User: The target is an S1 RNA-binding domain-containing protein from Bacillaceae: MPKIGDIIEAKVVKLLPSGAILSAGDSYDYFLPIKEAGTGYVKRMEDVVSEGETIKARITRSKKHKGKLSFQLSLALLDAEVYKKEVFDSQMKAFLKSSDEIQKQVRQNRERKQSGRKHRPMK

The starting minibinder is: GTEEAEKIVEDLEELKEEVKELEGDDLKLLKKQLIGFLNLFMKPVNEIIKLYEELYISRKIFEKLAEYYKDKRKKVKKHIKKIIKEFSN

Predicted starting complex, target first:
């Protein structure tokens, strides 16, 4: 029996404007809400998953109605670990700036050595 | 599946080997920085490949991430190739 907190492997069966219906090959219903399909704004479910695709998702809630269990899923935790674009963009910007500064230092040091040889004291 | 992202890693490794070929004691800091950033770049690319292969992220999310890193690799490669050309003589 699936439990809250479990990571399950499930196939995307149907895309809806509100989320996706998944099947794990068992008797339970699984739903991935669009709000749980990523760490950022998701405009449409077809932008993040495809029908027939198998993915891993975490069970966040269960509901029981007239004896039938259904489960809600989330991808948000996995996306948070992967989707570090802002951090990478900052690291790349810092790298490019630092790289240019170091290149300038090398050029200046090479020019200073050549100029120093030409400008040696004549005494 | 993952061939496009694996190519990104291969290109970064090749670029790292090119940086290692730079000669000059005055280039030591520059080489360390370039190699360090190339290693830093490879980590998230390798991680998204692994997460996709283990089914933790969808194909569509993986493809978006791979395209993002492909674009960044193009810019980094141009930058580093210019450095190699200037300082390899």
């Amino acid at each position: 029996m699936p439990k809250i907190g479990d990571i399950i492997e499930a196939k995307v069966v149907k895309l809806l404007p509100s989320g996706a219906i998944l099947s794990a090959g068992d008797s339970y219903d699984y739903f991935l809400p669009i709000k749980e399909a990523g760490t950022g704004y998701v405009k449409r479910m077809e932008d993040v998953v495809s029908e027939g695709e198998t993915i891993k998702a975490r069970i966040t809630r269960s509901k029981k109605h007239k004896g039938k269990l259904s489960f809600q899923l989330s991808l948000a935790l996995l996306d948070a670990e992967v989707y570090k674009k802002e951090v990478f963009d900052s690291q790349m910007k810092a790298f490019l700036k630092s790289s240019d500064e170091i290149q300038k230092q090398v050029r200046q040091n090479r020019e200073r050595k050549q100029s120093g040889r030409k400008h040696r004291p004549m005494k | 599946g993952t061939e496009e992202a694996e190519k990104i890693v291969e290109d970064l490794e090749e670029l790292k080997e090119e940086v290692k070929e730079l000669e000059g004691d005055d280039l030591k800091l520059l080489k360390k920085q370039l190699i360090g950033f190339l290693n830093l770049f490879m980590k998230p690319v390798n991680e998204i490949i692994k997460l996709y292969e283990e089914l933790y992220i969808s194909r569509k999310i993986f493809e978006k991430l791979a395209e993002y890193y492909k674009d960044k690799r193009k810019k980094v490669k141009k930058h580093i190739k210019k450095i190699i050309k200037e300082f390899s003589n």

Where do they meet?

Advisor: Binder helices 2 and 3 lie along a target helix bearing F88, M92, F95 and I102, with salt bridges to target D89, R107 and R110. The loop between them and its flanking residues meet target residues 46 to 56, often through backbone hydrogen bonds. All structures and binding outcomes here are computed predictions, not measurements.

User: What does L55K do?

Advisor: Binder L55, in the loop, rests against target E9, T54, I55 and K56, sharing a backbone hydrogen bond with K56. Predicted affinity rises, and this design becomes the incumbent, the best so far and the base for further substitutions. Lysine keeps the backbone bond and the T54 contact. Since packing decreases, the gain may reflect a polar side chain better suiting these partly polar surroundings.

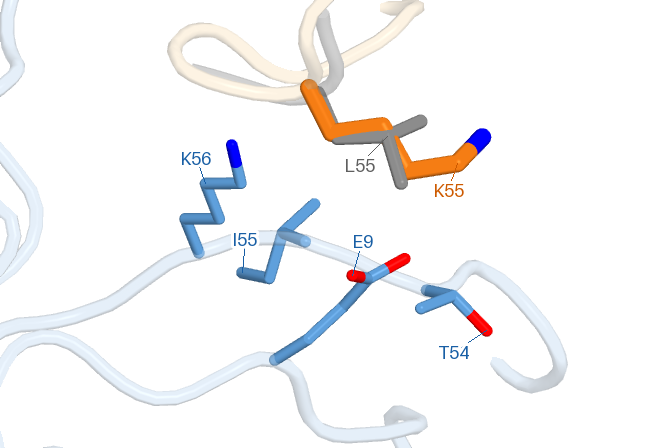
L55K beside target E9, T54, I55 and K56, with the old side chain gray, the new one orange and target residues blue. Dashes in these pictures mark polar contacts in a single prediction; the text follows the consensus of the predictions, so the two can differ.

User: And K60G with H79Q?

Advisor: In helix 3, K60 hydrogen-bonds to the backbone of target E46 and touches D47 through V49, while H79 meets target F95, L96 and S99, bonding to S99. The modelled interaction gets weaker. Glycine makes a backbone bond with target V48, but glutamine only grazes L96. Lost side-chain packing at either position could be responsible.

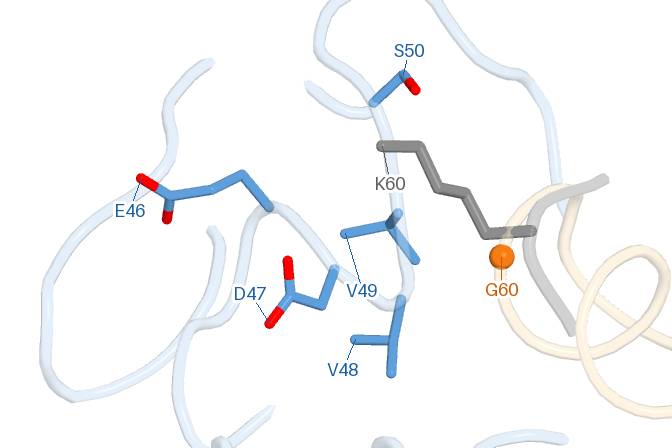
K60G with target residues E46 through S50.

User: What about I57H and Y68V?

Advisor: Loop residue I57 has no stable target contact. Y68, in helix 3, lies against target K85 and F88 and hydrogen-bonds to D89 and the K85 backbone. Predicted binding is weaker. Histidine just brushes target E53 and I55, and valine retains none of the tyrosine's contacts. That loss is the likelier cause, though the substitutions are not separated.

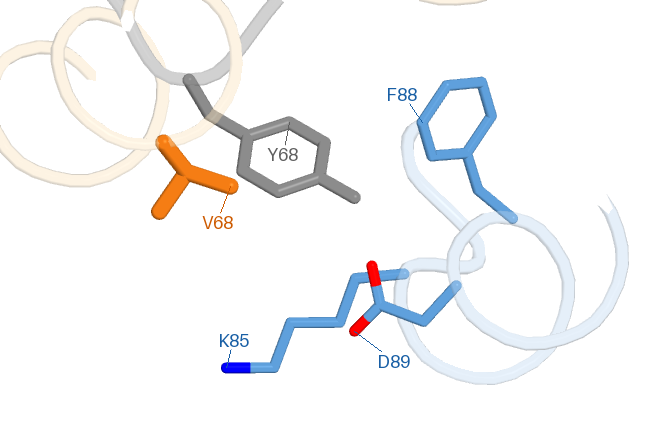
Y68V with target K85, F88 and D89.

User: How does E86Q fare?

Advisor: E86, in helix 3, forms a salt bridge with target R107. Predicted affinity is about the same, so the incumbent stays. Glutamine hydrogen-bonds to that arginine, which may compensate for the missing charge.

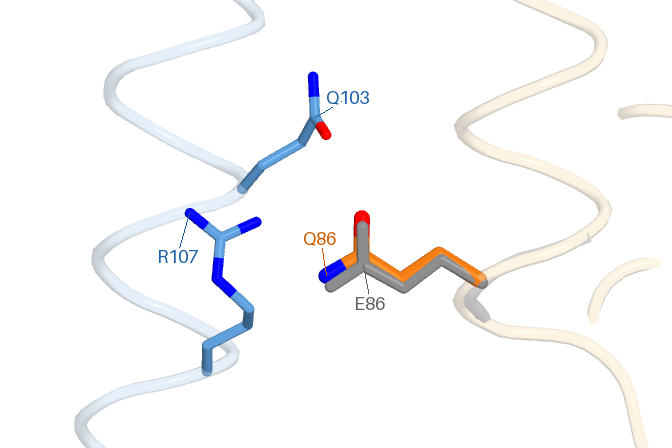
E86Q with target Q103 and R107.

User: What happens with P44R and Y68F?

Advisor: P44, in helix 2, grazes target F88, while Y68 engages target K85, F88 and D89. Predicted binding hardly changes, and neither substitution is kept. Arginine forms a salt bridge with target E81 but sits against the like-charged K84. Phenylalanine touches target K85 and D89 without the tyrosine's hydrogen bonds. Gains and losses may cancel.

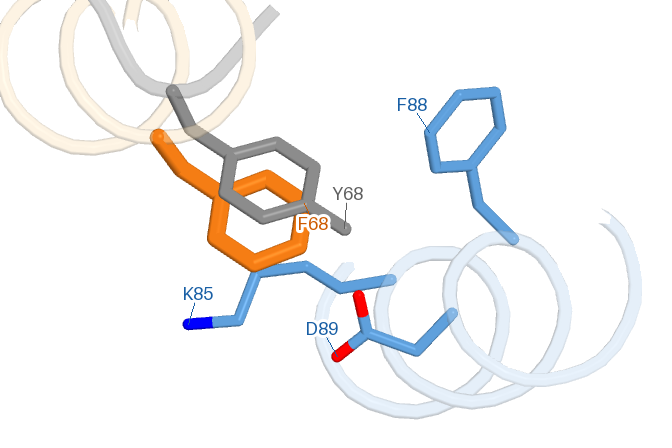
Y68F with target K85, F88 and D89.

User: And D26T with K72H?

Advisor: Both original residues make salt bridges: D26, in helix 2, with target R110, and K72, in helix 3, with target D89. The lysine also touches target F88 and M92. The modelled interaction holds roughly steady, leaving the incumbent in place. Threonine makes only glancing contacts, while histidine preserves the packing and hydrogen-bonds to D89. Neither salt bridge appears essential.

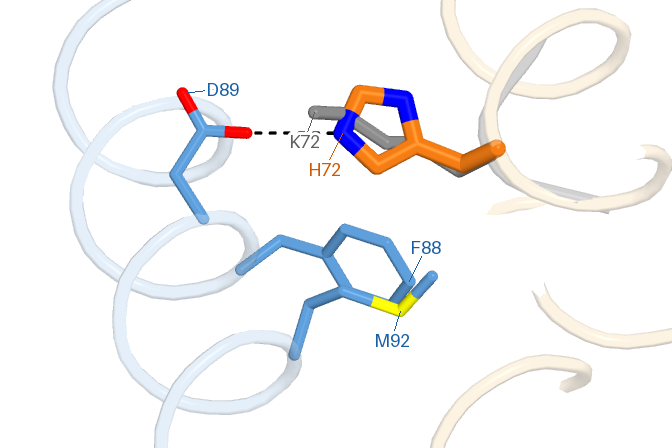
K72H with target F88, D89 and M92.

User: What do F37L and Y56E do?

Advisor: F37, in helix 2, presses against target F88, M92 and F95, and loop residue Y56 against target K56. Predicted affinity falls. Leucine keeps M92 and F95 but loses F88; glutamate forms a salt bridge with K56 and touches target L77. The charge pair may be a poor replacement for an aromatic ring, but either substitution could carry the cost.

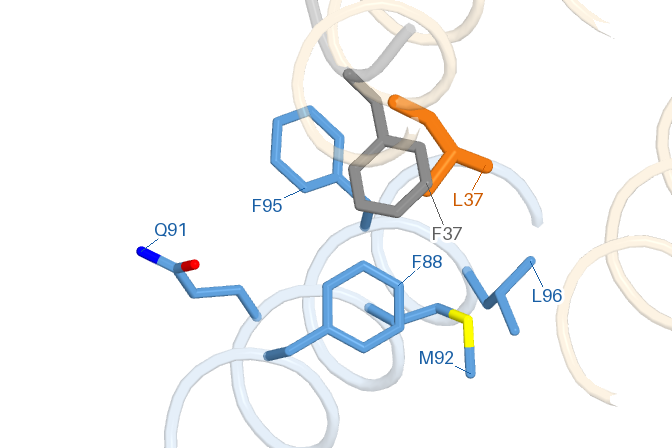
F37L with target F88, Q91, M92, F95 and L96.

User: How about F37A with P44D?

Advisor: Binder F37 again starts against target F88, M92 and F95, with binder P44 just reaching F88. This pair is expected to enhance affinity and joins the incumbent. Alanine touches F95, and aspartate skims target F88 and Q91. Elsewhere, binder I48, K55 and K64 gain contacts with target K84, I55 and E81, respectively. Removing a bulky ring or a helix-straining proline may let the binder settle differently.

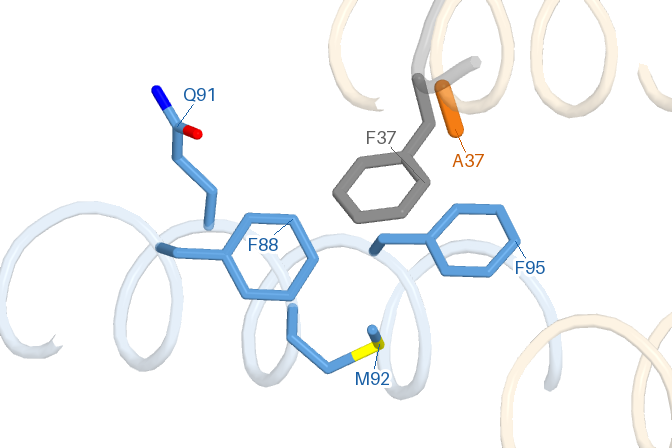
F37A with target F88, Q91, M92 and F95.

User: What of Q33N with D44S?

Advisor: In helix 2, Q33 touches target F95, S98, S99 and I102 and hydrogen-bonds to S98, while D44 only skims target F88 and Q91. Predicted binding is stronger, and both substitutions carry forward. Asparagine keeps the S98 bond and adds one to the S99 backbone, and serine rests on F88. Smaller polar side chains may fit this helix face more closely, though neither earns the credit alone.

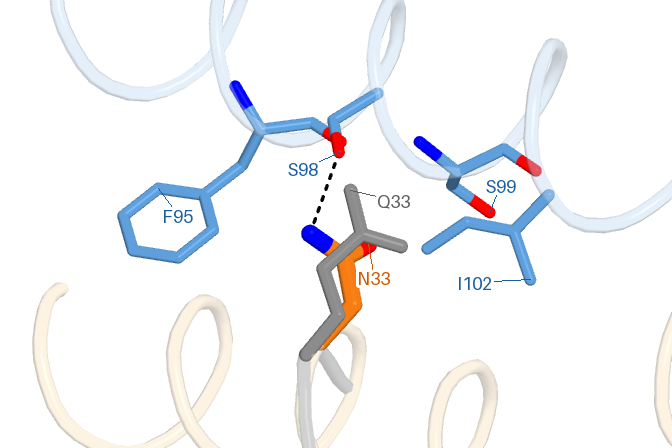
Q33N with target F95, S98, S99 and I102.

User: What does Y56L do on its own?

Advisor: Binder Y56 now lies against target K56, A76 and L77. Predicted affinity falls sharply. Leucine still reaches K56 and L77 but loses A76, and contacts shift along both binder helices. Hydrophobicity alone seems insufficient here; the broad tyrosine ring probably fits the surface better.

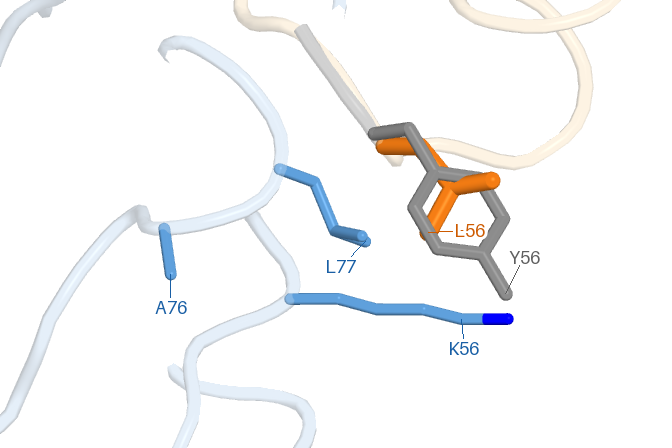
Y56L with target K56, A76 and L77.

User: And K55V?

Advisor: Binder K55 touches target I55 and pairs its backbone with target K56. The modelled interaction gets much weaker. Valine contacts target I7, K56 and A57, but the backbone bond disappears, and binder L51, Y56 and S58 lose contacts. Branching close to the backbone may push the loop out of alignment.

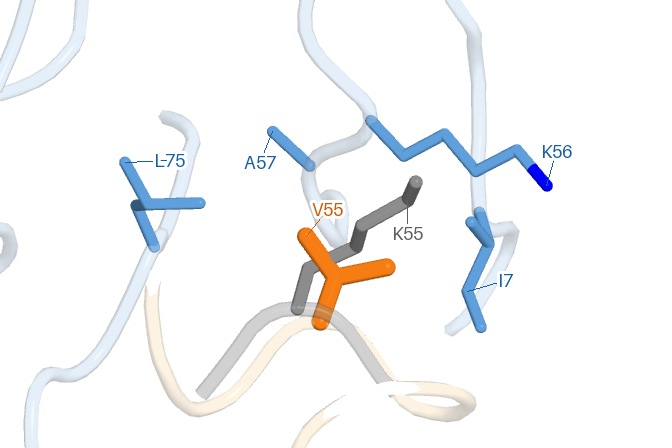
K55V with target I7, K56, A57 and L75, the old binder overlaid on the new pose.

User: What about K55L with E86W?

Advisor: Binder K55 has those contacts with target I55 and K56, and binder E86 has its salt bridge to target R107. Predicted affinity is far lower. Leucine retains the backbone bond and touches target E9, T54 and I55, while tryptophan lies against R107 without pairing charges. The earlier preference for lysine suggests the reversal contributes, and tryptophan's bulk may add to the cost.

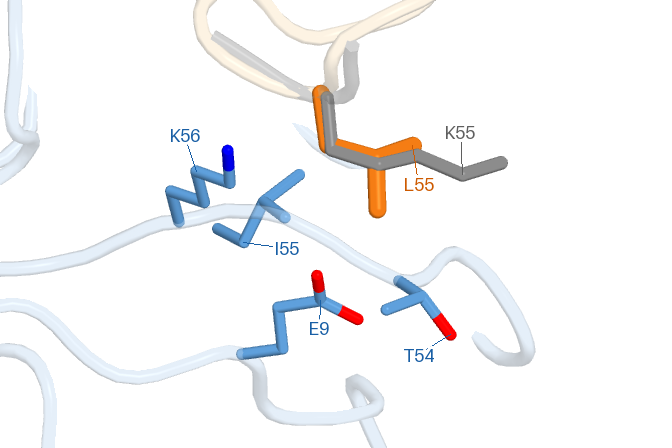
K55L with target E9, T54, I55 and K56.

User: How do F41Y and R59Q fare?

Advisor: F41, in helix 2, sits against target F88 and M92, and R59, in helix 3, bonds through its backbone to target E53. The pair is expected to reduce affinity greatly. Both new residues keep those contacts, so the local picture does not explain the result. Elsewhere, binder L30 loses target Q103, and several hydrogen bonds rearrange.

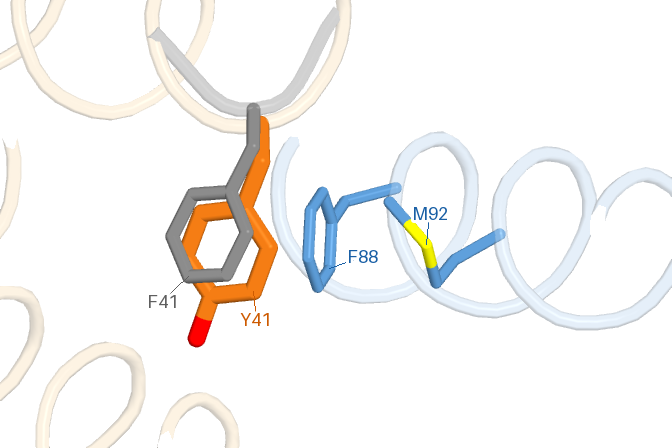
F41Y with target F88 and M92.

User: What happens with I61M?

Advisor: I61, in helix 3, touches target V48 and E81. Predicted binding is much weaker. Methionine keeps E81 but loses V48, and binder Y56 loses target A76. Isoleucine's compact, branched shape probably supports this region better than a flexible chain does.

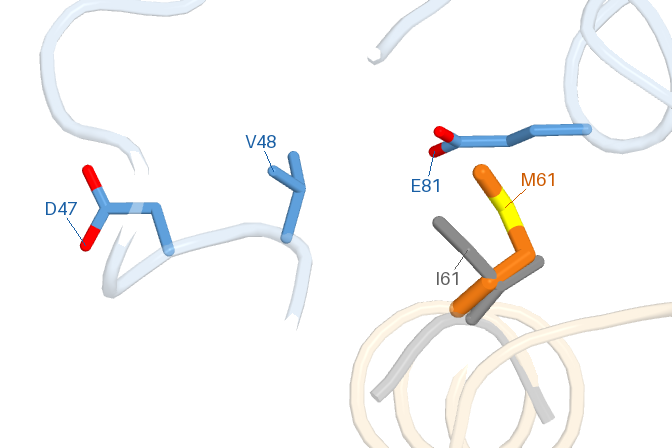
I61M with target D47, V48 and E81.

User: And S58D?

Advisor: Loop residue S58 hydrogen-bonds to the backbone of target V48 and touches V49. Predicted affinity falls steeply. Aspartate finds no lasting contact, and binder E54 and K55 lose their backbone bonds to target K56. A carboxylate cannot donate a hydrogen bond as serine's hydroxyl can, which may unseat the loop.

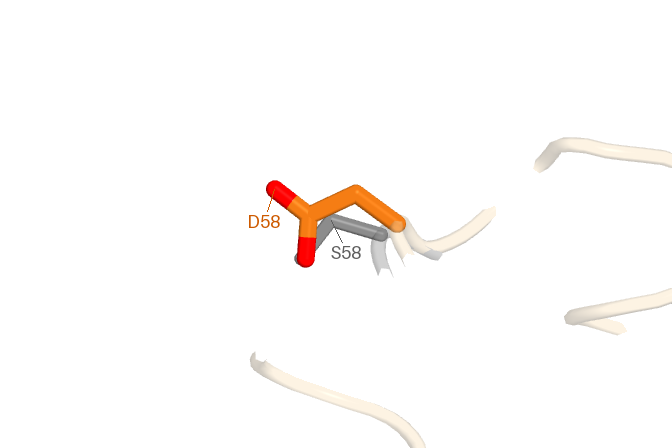
S58D, with the old binder overlaid on the new pose.

User: What do E54D and I61T do?

Advisor: E54, at the end of helix 2, bonds through its backbone to target K56, while binder I61 meets target V48 and E81. The modelled interaction gets far weaker. Aspartate loses steady contact, threonine only grazes E81, and binder K55 loses its backbone bond. Either substitution might loosen the loop; threonine's loss of V48 echoes the methionine design.

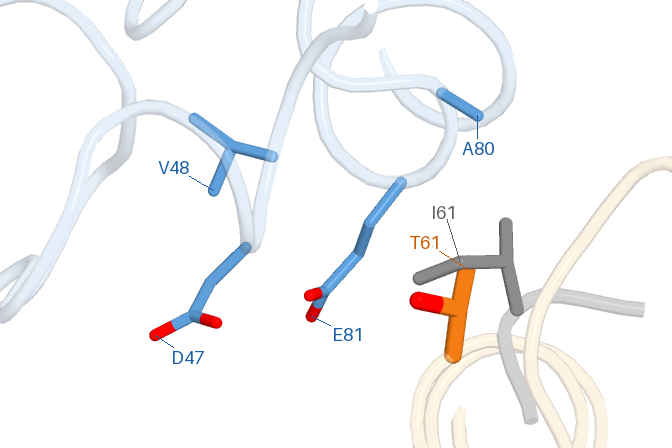
I61T with target D47, V48, A80 and E81.

User: How about L40A?

Advisor: L40, in helix 2, contacts target Q91 and F95. Predicted affinity is essentially unchanged, so leucine stays. Alanine still touches F95, while binder I48 gains contact with target K84 and binder R59 hydrogen-bonds to target S50. These adjustments may offset the lost bulk.

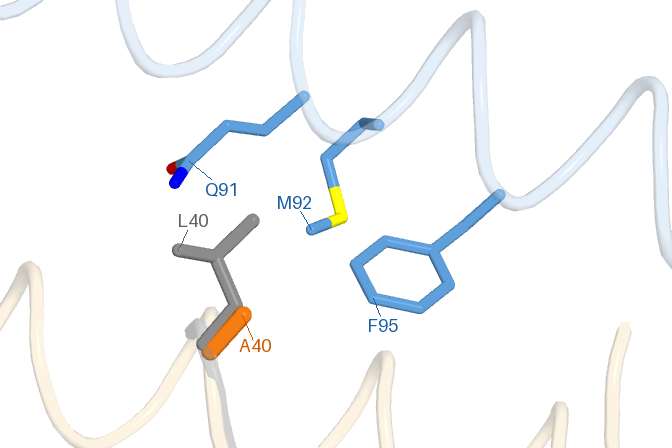
L40A with target Q91, M92 and F95.

User: And L34Y with Y56D?

Advisor: L34, in helix 2, scarcely reaches target S99, while binder Y56 covers target K56, A76 and L77. Predicted binding is far weaker. The new tyrosine touches S99 and hydrogen-bonds to target Q103, but aspartate holds no stable contact, and binder E54 loses its bond to target K56. Removing the ring at 56 is the likelier cause, given Y56L, though L34Y is not tested alone.

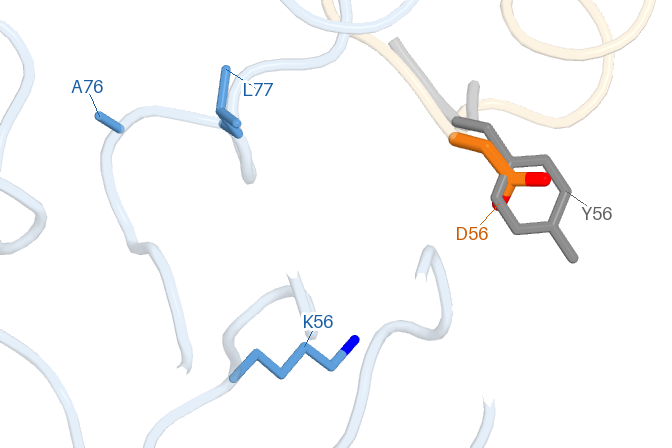
Y56D with target K56, A76 and L77.

User: Which design is best overall?

Advisor: The incumbent carrying Q33N, F37A, P44S and L55K, whose predicted affinity is far higher than the starting design's and whose interface is modelled with confidence.

Its sequence is: GTEEAEKIVEDLEELKEEVKELEGDDLKLLKKNLIGALNLFMKSVNEIIKLYEEKYISRKIFEKLAEYYKDKRKKVKKHIKKIIKEFSN

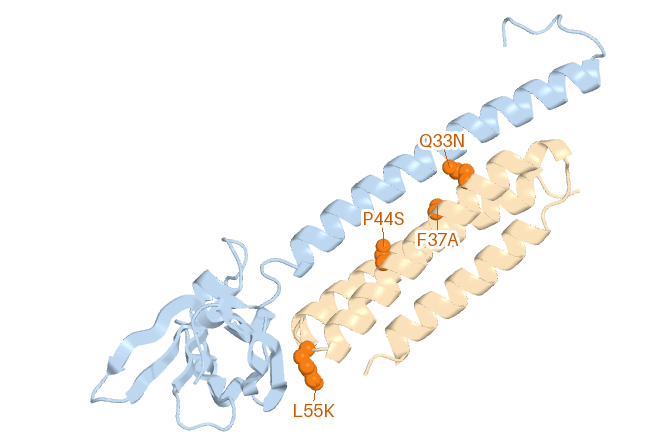
The whole final complex, with the target pale blue, the binder pale orange and side chains that differ from the start as orange spheres.

User: What does this target want from a binder?

Advisor: The predictions favor a precisely seated binder loop: lysine at 55, tyrosine at 56, a small hydrogen-bond donor such as serine at 58, and isoleucine at nearby 61, with the backbone bonds from 54 and 55 to target K56 intact.

Along the target helix, they favor binder alanine at 37, asparagine at 33 and serine at 44, although each arrives in a paired substitution. Paired designs also suggest keeping phenylalanine at 41, an aromatic ring at 68, and binder K60 and H79. Position 40 tolerates alanine, and the salt bridges from 26, 72 and 86 can give way to the polar replacements tried with little predicted change.

The predictions argue against valine at 55, aspartate at 58, methionine at 61 and replacing the ring at 56 with leucine or an acid. Above all, they favor preserving the loop's fit and backbone hydrogen bonds over adding bulk.